The target is a RelE family toxin of a type II toxin-antitoxin system from an uncultured Methanobrevibacter species, possibly one domain of the full protein. Its binding site spans helices, strands and loops, with hydrophobic side chains set among charged ones.

Target sequence: MTSKSSNRIFVSKEYRGFLDELKLSNPKLYERLCDKIREIRSNPFKSKFKNLKNTDGYRRARLGKFRIVYFVEGNKILITRIGLRSHVYKKDYTVNNFTINESY

Starting design, a 94-residue minibinder: MSAEERALERVEREIREAFRRLARRRDLTEAEKRYALAGVAVFLIEDYAERFGPEVVRERRDEILAIARRVGGPDLEREADQALDEFEAEEAEQ

The predicted pose of the binder on its target:
């Protein structure tokens, strides 16, 4: 395994319930979200994953109208927000409120 | 019944099922449950909006908001209303 196996995904605890419910209610869309997260895991610095201006190293990936906001700390990829474009950029979360999600 | 009406009926059903499952989660706080319900509802409403486009969304707005209010009260209605405002704003940027 290369960079994919060495990077670990951490998701904000606030999204645990959301992710569980999305998997049940719209499994196809849940799989698209998982596929995007796996793409981020394999190379979080792809040019299409843009830096967010006026933030301290946060990046975003798109899934239709949804955004996945994350930042990279060593081999840790911390997903801080998942949601609509403007909703995603309005709130600041600390890294200490994350759990490991090994599904990605 | 039209395809968009059937799809909206499905949105209500899915939001109600999510509400019921979340209510049974003892590992989540009430705030976490409300956040998860709002997230799933917004996600389902946006999926609906993407499928049928802004004209249908404008036509069905009151019904979408009524669904949100019936399942999750004024708080969820407010989240749905904001989501639809954001959808319309992004479409206007096209």
């Amino acid at each position: 395994m290369t960079s994919k196996s060495s990077n670990r995904i951490f998701v904000s605890k606030e999204y645990r319930g959301f992710l569980d419910e999305l998997k049940l209610s719209n499994p196809k869309l849940y799989e698209r979200l998982c596929d995007k997260i796996r793409e981020i895991r394999s190379n979080p610095f792809k040019s299409k994953f843009k830096n967010l201006k006026n933030t301290d190293g946060y990046r975003r990936a798109r899934l239709g109208k949804f955004r996945i906001v994350y930042f990279v700390e060593g081999n840790k990829i911390l997903i801080t927000r998942i949601g609509l474009r403007s909703h995603v950029y309005k709130k600041d979360y600390t890294v200490n409120n994350f759990t490991i999600n090994e599904s990605y | 019944m039209s395809a968009e009406e059937r799809a909206l009926e499905r949105v209500e059903r899915e939001i109600r099922e999510a509400f019921r499952r979340l209510a049974r989660r003892r590992d989540l706080t009430e705030a976490e449950k409300r956040y998860a319900l709002a997230g799933v509802a917004v996600f389902l409403i946006e999926d609906y909006a993407e499928r049928f486009g802004p004209e249908v969304v404008r036509e069905r707005r009151d019904e979408i908001l009524a669904i949100a209010r019936r399942v999750g009260g004024p708080d969820l209605e407010r989240e749905a209303d904001q989501a639809l405002d954001e959808f319309e704003a992004e479409e206007a940027e096209q």

The binder meets the site mainly through its first, second and fourth helices. All structures and binding changes here come from computation, not from experiment. Each variant is compared with the working design, the best so far, and every change is made in the binder.

The first variant changes arginine 25 to lysine, glutamate 46 to aspartate and phenylalanine 87 to tyrosine. Arg25 pairs with target Asp20, Glu46 rests on target Phe66 and Leu84, and Phe87 lies against target Lys65. The combination is predicted to be deleterious. No reliable complex emerges, so the responsible change is unknown, and the starting design stays.

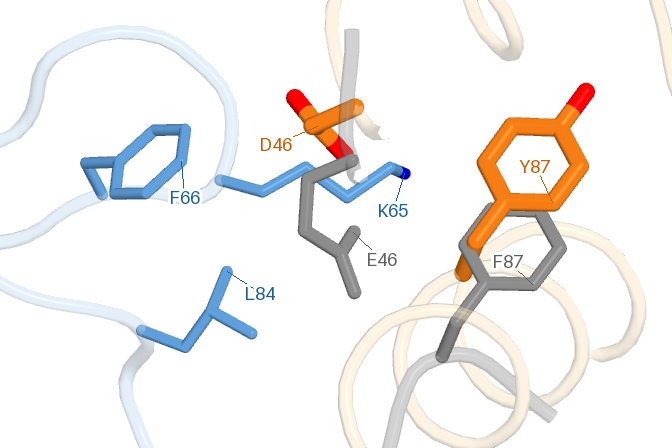
Glutamate 46 to aspartate and phenylalanine 87 to tyrosine, with old side chains in gray, new ones in orange and target Lys65, Phe66 and Leu84 in blue. Dashes in these pictures mark polar contacts in a single prediction; only those that persist from model to model count as bonds in the text.

The next changes are glutamate 14 to isoleucine, valine 42 to alanine and phenylalanine 87 to leucine. The old residues touch target Ser25, Leu84 and Lys65, respectively. This variant ranks higher and becomes the working design. Ile14 keeps the contact with target Ser25, Ala42 meets target Phe66, and Leu87 reaches both target Lys65 and Leu84. Aliphatic side chains may fit these surfaces better, though no single change can take the credit.

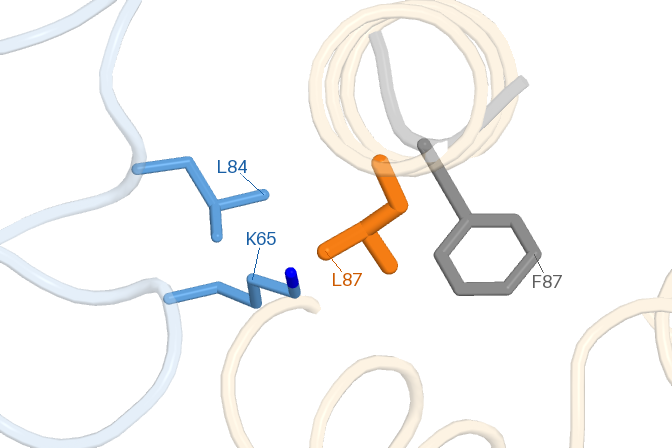
Phenylalanine 87 to leucine, beside target Lys65 and Leu84.

Alanine 18 to threonine comes with aspartate 47 to tyrosine and leucine 87 to glutamine. Ala18 sits against target Glu21, Asp47 grazes target Asn26 and Arg32, and Leu87 covers target Lys65 and Leu84. By the model, the variant is much less likely to bind. Its placement is uncertain; added bulk at 18 or 47, or polarity at 87, could be responsible.

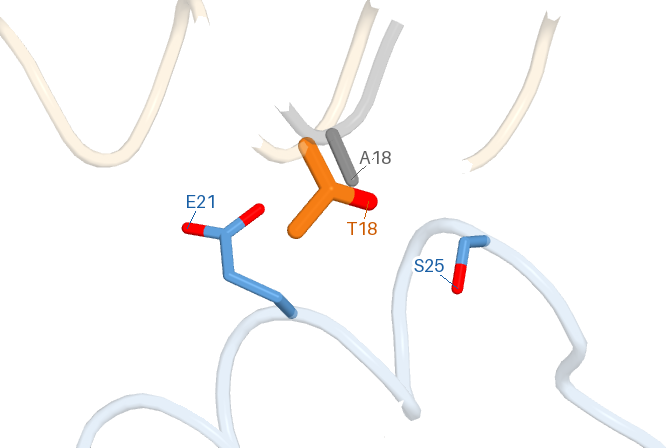
Alanine 18 to threonine, near target Glu21 and Ser25.

Another variant changes leucine 22 to histidine, glutamate 46 to tryptophan and alanine 83 to phenylalanine. Leu22 leans on target Glu21, Glu46 contacts target Phe66 and hydrogen-bonds to the backbone of target Lys65, and Ala83 skims target Leu84. It ranks far lower. The model cannot dock it convincingly, perhaps because the new rings crowd the interface.

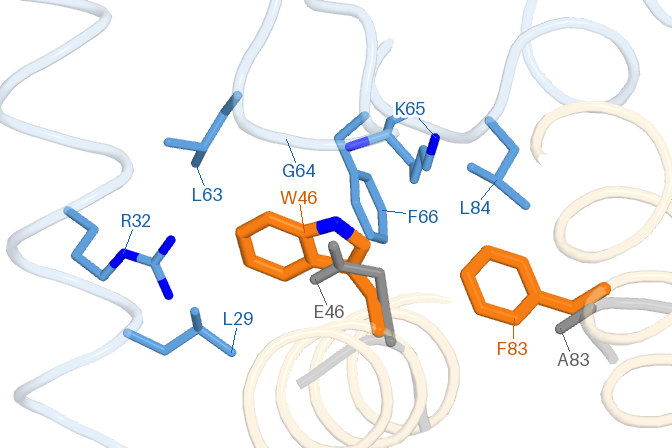
Glutamate 46 to tryptophan and alanine 83 to phenylalanine, with target Lys65, Phe66 and Leu84.

Alanine 36 to arginine alters a second-helix residue that lies against target Gly17 and Phe18. The change is predicted to be highly damaging and is discarded. A long, charged side chain may be hard to accommodate in this particular design, but without a dependable structure the contacts offer no explanation.

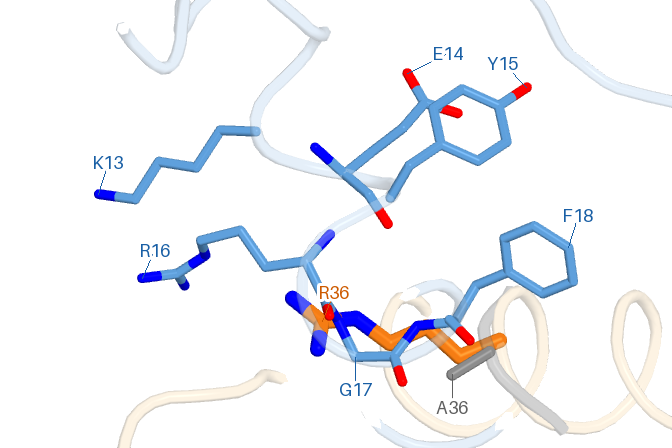
Alanine 36 to arginine, overlaid on the earlier design's pose near target Gly17 and Phe18.

Tyrosine 35 to phenylalanine removes the hydroxyl from a ring that packs against target Glu14. The result is predicted to bind more tightly and becomes the working design. Phe35 touches target Tyr15 and His87 as well as Glu14. The ring probably settles more easily without a polar group that must give up its water on burial.

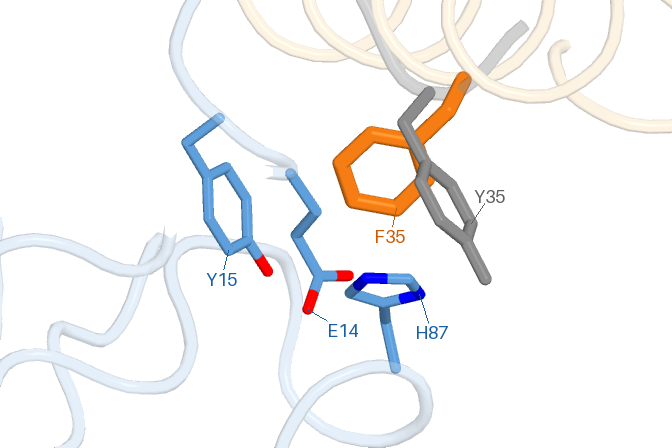
Tyrosine 35 to phenylalanine, among target Glu14, Tyr15 and His87.

Aspartate 47 to glutamate lengthens a side chain that only brushes target Asn26, Leu29 and Arg32. The predicted effect is neutral, and Asp47 stays. Glu47 forms a hydrogen bond to target Asn26, but binder Phe43 loses contact with target Leu22. The gain and loss may cancel, and an exposed hydrogen bond often adds little.

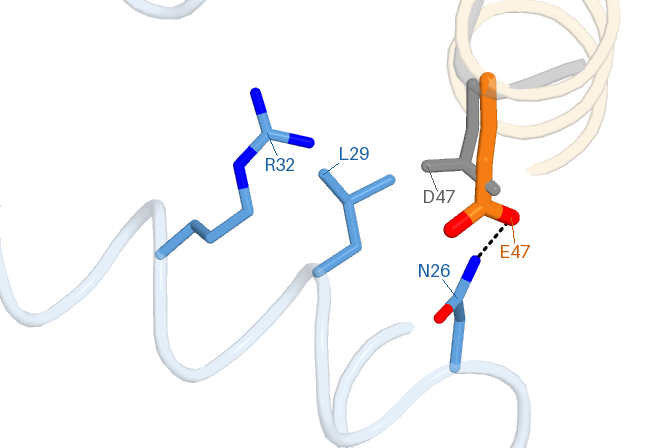
Aspartate 47 to glutamate, near target Asn26, Leu29 and Arg32.

Alanine 42 to leucine, phenylalanine 43 to asparagine and leucine 87 to tryptophan are made together. Ala42 is just within reach of target Phe66, Phe43 nestles among target Phe18, Leu22, Leu29, Leu63 and Phe66, and Leu87 touches target Lys65. The variant is predicted to bind more weakly. Leu42 reaches target Leu84, which Trp87 only grazes, while Asn43 trades the hydrophobic cluster for a hydrogen bond to target Asn26. That trade is the likeliest cost, although it is not isolated here.

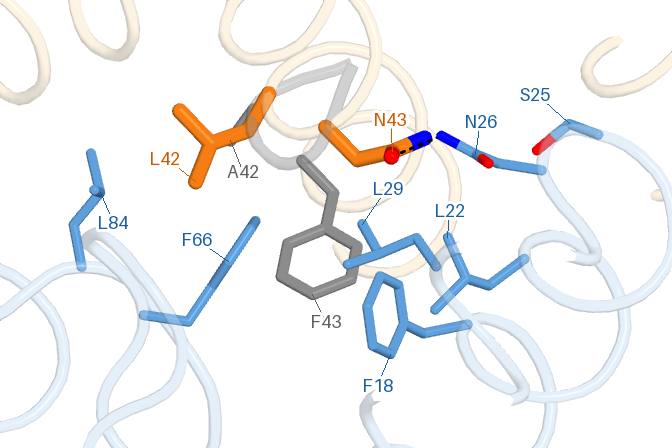
Phenylalanine 43 to asparagine and alanine 42 to leucine, with target Phe18, Leu22, Asn26, Leu29, Phe66 and Leu84.

Glutamate 32 to aspartate shortens the binder's salt-bridge partner for target Arg16. The change is predicted to be tolerated, without a gain, and is not kept. Asp32 holds no lasting contact, while binder Asp47 pairs with target Arg32. Either the original bridge contributes little or the new one compensates.

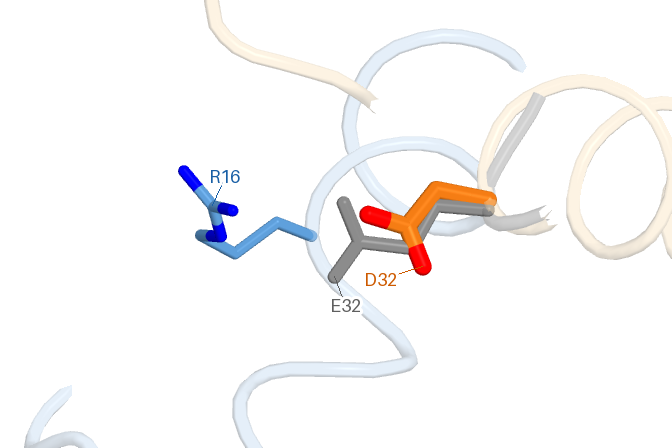
Glutamate 32 to aspartate, beside target Arg16.

Aspartate 47 to asparagine, glutamate 86 to glutamine and glutamate 91 to asparagine replace acids with amides. Glu86 packs against target Leu84 and hydrogen-bonds to target Ser86; Asp47 is loosely near target Asn26, Leu29 and Arg32, and Glu91 near target Lys65. The ranking hardly moves, so the working design stands. Gln86 preserves its contacts, Asn47 rests on target Leu29, and Asn91 remains peripheral. These charges appear dispensable, since an amide can still hydrogen-bond.

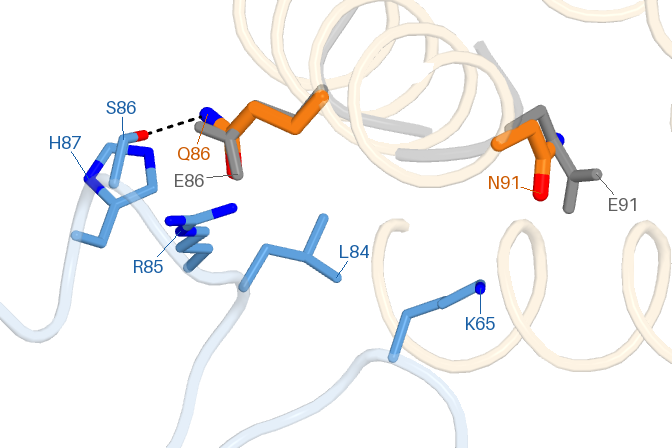
Glutamate 86 to glutamine and glutamate 91 to asparagine, with target Lys65, Leu84 and Ser86.

Glutamate 46 to isoleucine replaces the residue that lies on target Lys65 and Phe66 and bonds to the Lys65 backbone. By the model, binding is about as likely as before, and the change is left out. Ile46 packs against target Phe66 and Leu84, so nonpolar contact seems able to stand in for the hydrogen bond.

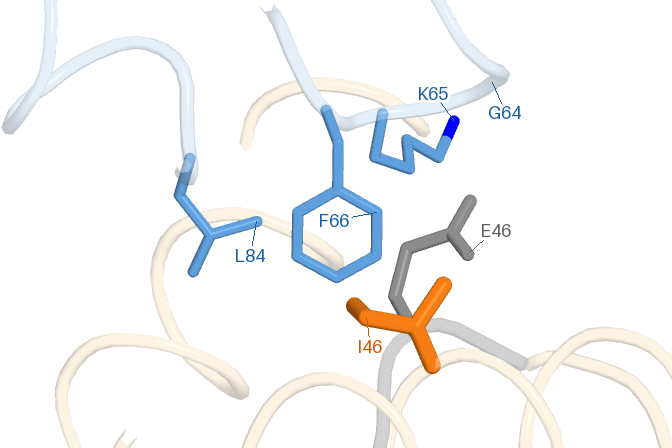
Glutamate 46 to isoleucine, near target Lys65, Phe66 and Leu84.

Arginine 25 to tryptophan changes a loop residue that pairs with target Asp20 and sits near the like charge of target Arg16. This is predicted to be strongly deleterious. No trustworthy arrangement is found. A bulky ring may suit this charged edge poorly or disturb the binder's loop.

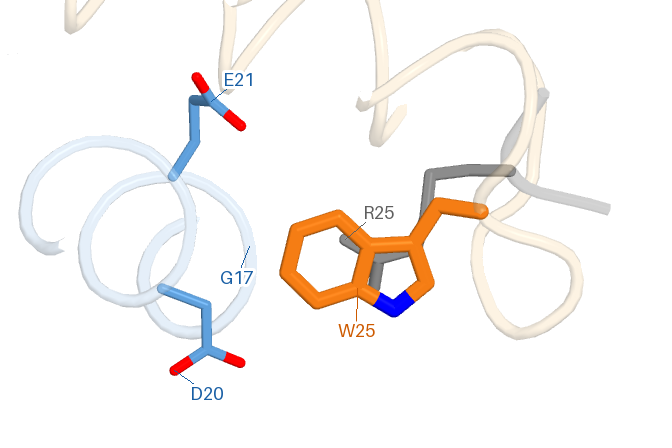
Arginine 25 to tryptophan, near target Asp20 and Glu21.

Glutamate 90 to methionine removes an acid that forms salt bridges with target Arg62 and Arg67 and touches target Lys65 and Arg85. The variant ranks level with the working design and is not adopted. Met90 retains only the contact with target Lys65, suggesting that the bridges barely repay the cost of shedding water.

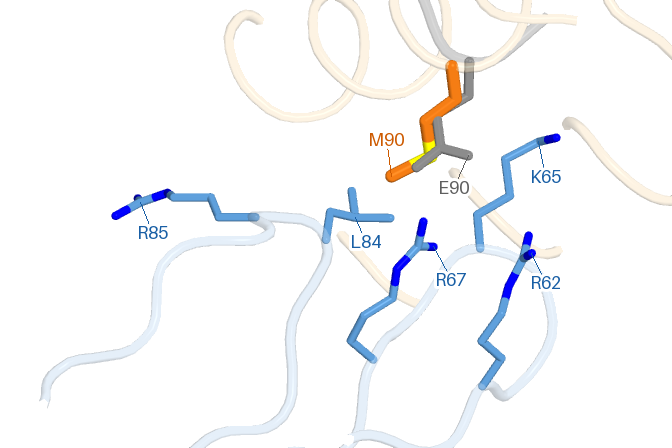
Glutamate 90 to methionine, among target Arg62, Lys65, Arg67 and Arg85.

Arginine 21 to lysine joins leucine 22 to aspartate and glutamate 86 to aspartate. Arg21 pairs with target Glu21 and touches target Leu24, Leu22 also meets target Glu21, and Glu86 contacts target Leu84 and Ser86. Much weaker binding is predicted. The complex is too uncertain to assign blame, but Asp22 would put a negative charge beside target Glu21, a plausible source of repulsion.

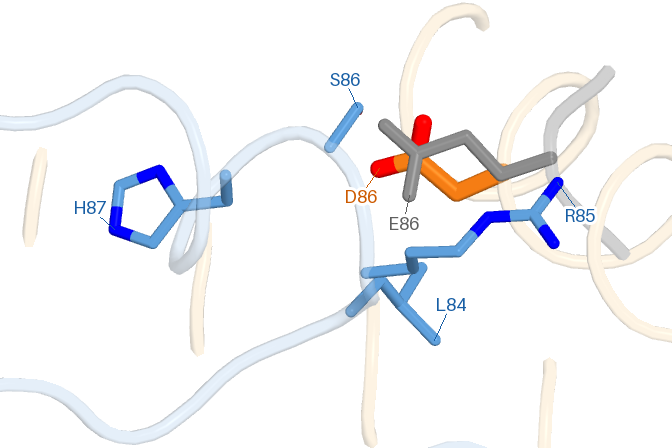
Glutamate 86 to aspartate, overlaid on the earlier design's pose near target Leu84 and Ser86.

Alanine 36 to arginine is now made with Phe35 as its neighbor, Ala36 again lying against target Gly17 and Phe18. Here it is predicted to be beneficial and enters the working design. Arg36 packs over target Gly17, whose lack of a side chain may leave room. Binder Val40 gains contact with target Phe18 and binder Arg21 hydrogen-bonds to target Ser25, while binder Arg25 loses its bridge to target Asp20. Only the hydroxyl at 35 distinguishes this from the earlier Arg36 variant, so the reversal may reflect coupling between neighbors or variability in the prediction.

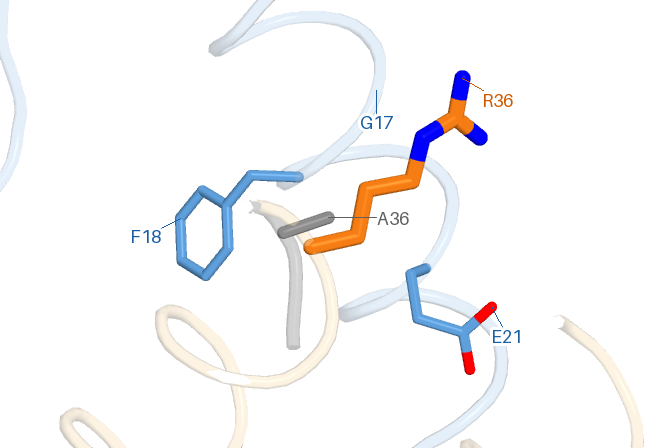
Alanine 36 to arginine, with target Gly17, Phe18 and Glu21.

The next variant carries glycine 39 to histidine, valine 40 to alanine and leucine 87 to tyrosine. Gly39 lightly touches target Phe18, Val40 packs against target Phe18 and Glu21, and Leu87 meets target Lys65. It falls far lower in the ranking. His39 presses on target Tyr15 and Phe18, Ala40 scarcely reaches its partners, and Tyr87 stays on target Lys65. Binder Phe43 gains target Phe18 but loses target Leu63, hinting that the redistributed bulk shifts the second helix.

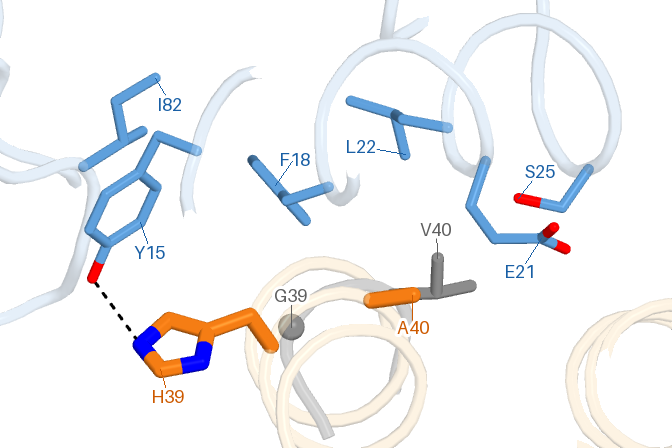
Valine 40 to alanine and glycine 39 to histidine, near target Tyr15, Phe18 and Glu21.

Alanine 41 to leucine accompanies leucine 44 to histidine and glutamate 46 to serine. Ala41 has no consistent target contact, Leu44 touches target Asn26, and Glu46 contacts target Lys65 and Phe66. Together they are predicted to be advantageous and are carried forward. His44 hydrogen-bonds to target Asn26 and packs on target Leu29, Ser46 keeps only target Phe66, and Leu41 stays off the interface. A ring that offers both packing and a hydrogen bond may suit this half-polar spot, but the changes are not tested separately.

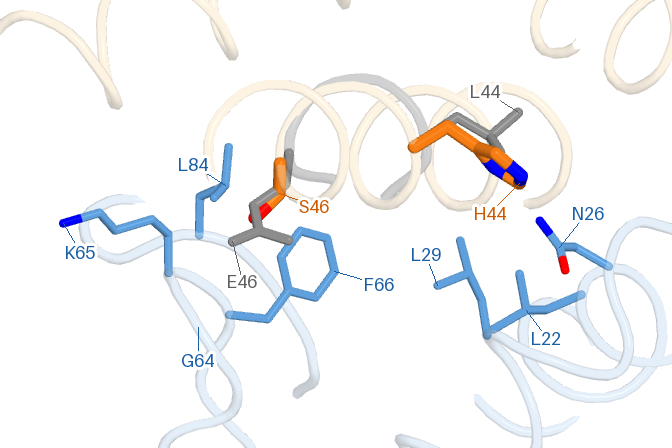
Glutamate 46 to serine and leucine 44 to histidine, with target Asn26, Leu29, Lys65 and Phe66.

Phenylalanine 43 to glutamine replaces the ring held among target Leu22, Leu29, Leu63 and Phe66. The model finds this variant far less likely to bind. It yields no settled complex. Like the earlier Asn43 variant, it suggests that an amide cannot replace the ring in this hydrophobic cluster.

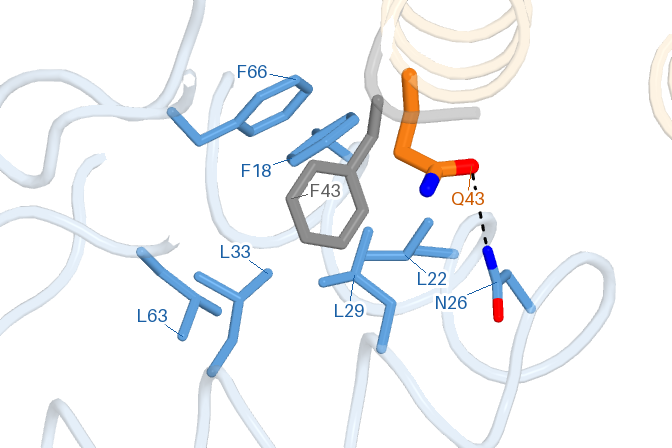
Phenylalanine 43 to glutamine, among target Leu22, Leu29, Leu63 and Phe66.

Leucine 22 to tyrosine enlarges a first-helix residue that rests on target Glu21. The predicted effect is severely damaging. No credible docking results. Variants with histidine or aspartate here also rank far lower, so a compact nonpolar residue may be needed, either against the target or between the binder's own helices.

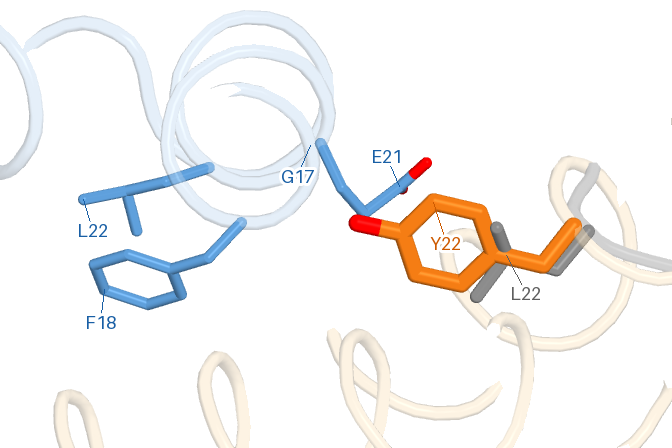
Leucine 22 to tyrosine, overlaid on the earlier design's pose near target Phe18 and Glu21.

The best design overall carries Ile14, Phe35, Arg36, Leu41, Ala42, His44, Ser46 and Leu87. It ranks far above the start, and its interface is predicted with confidence.

Final sequence: MSAEERALERVERIIREAFRRLARRRDLTEAEKRFRLAGVLAFHISDYAERFGPEVVRERRDEILAIARRVGGPDLEREADQALDELEAEEAEQ

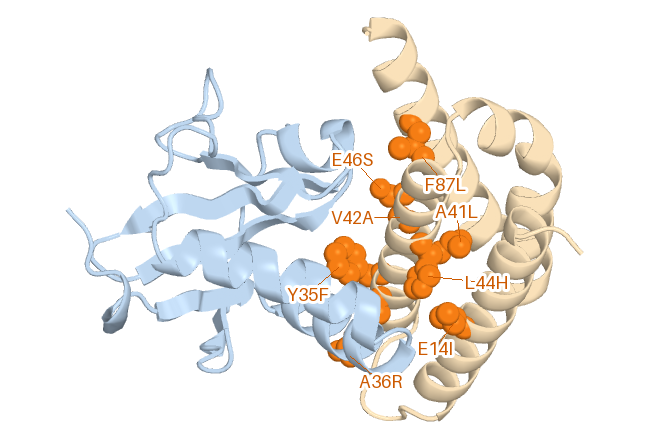
The final complex, with the target in pale blue, the binder in pale orange and side chains that differ from the start as orange spheres.

Against this target, the predictions favor an interface centered on the binder's second helix. Position 43 wants a large hydrophobic ring among target Leu22, Leu29, Leu63 and Phe66, and position 35 prefers phenylalanine to tyrosine against target Glu14 and Tyr15. Arginine at 36 can cover target Gly17, but is favored only alongside Phe35. With weaker support, because they come from combined changes, the predictions favor glycine at 39 and valine at 40 near target Phe18, histidine at 44 by target Asn26, alanine at 42 and serine at 46 by target Phe66, and leucine at 87 on target Lys65. On the first helix, binder Ile14, Ala18, Arg21 and Leu22 line the target's surface around Glu21 and Ser25.

The acids at binder positions 32, 47, 86, 90 and 91 tolerate modest substitution, and adjusting them brings no predicted gain. The things to avoid are an amide at 43, tyrosine and probably other polar residues at 22, and tryptophan at 25.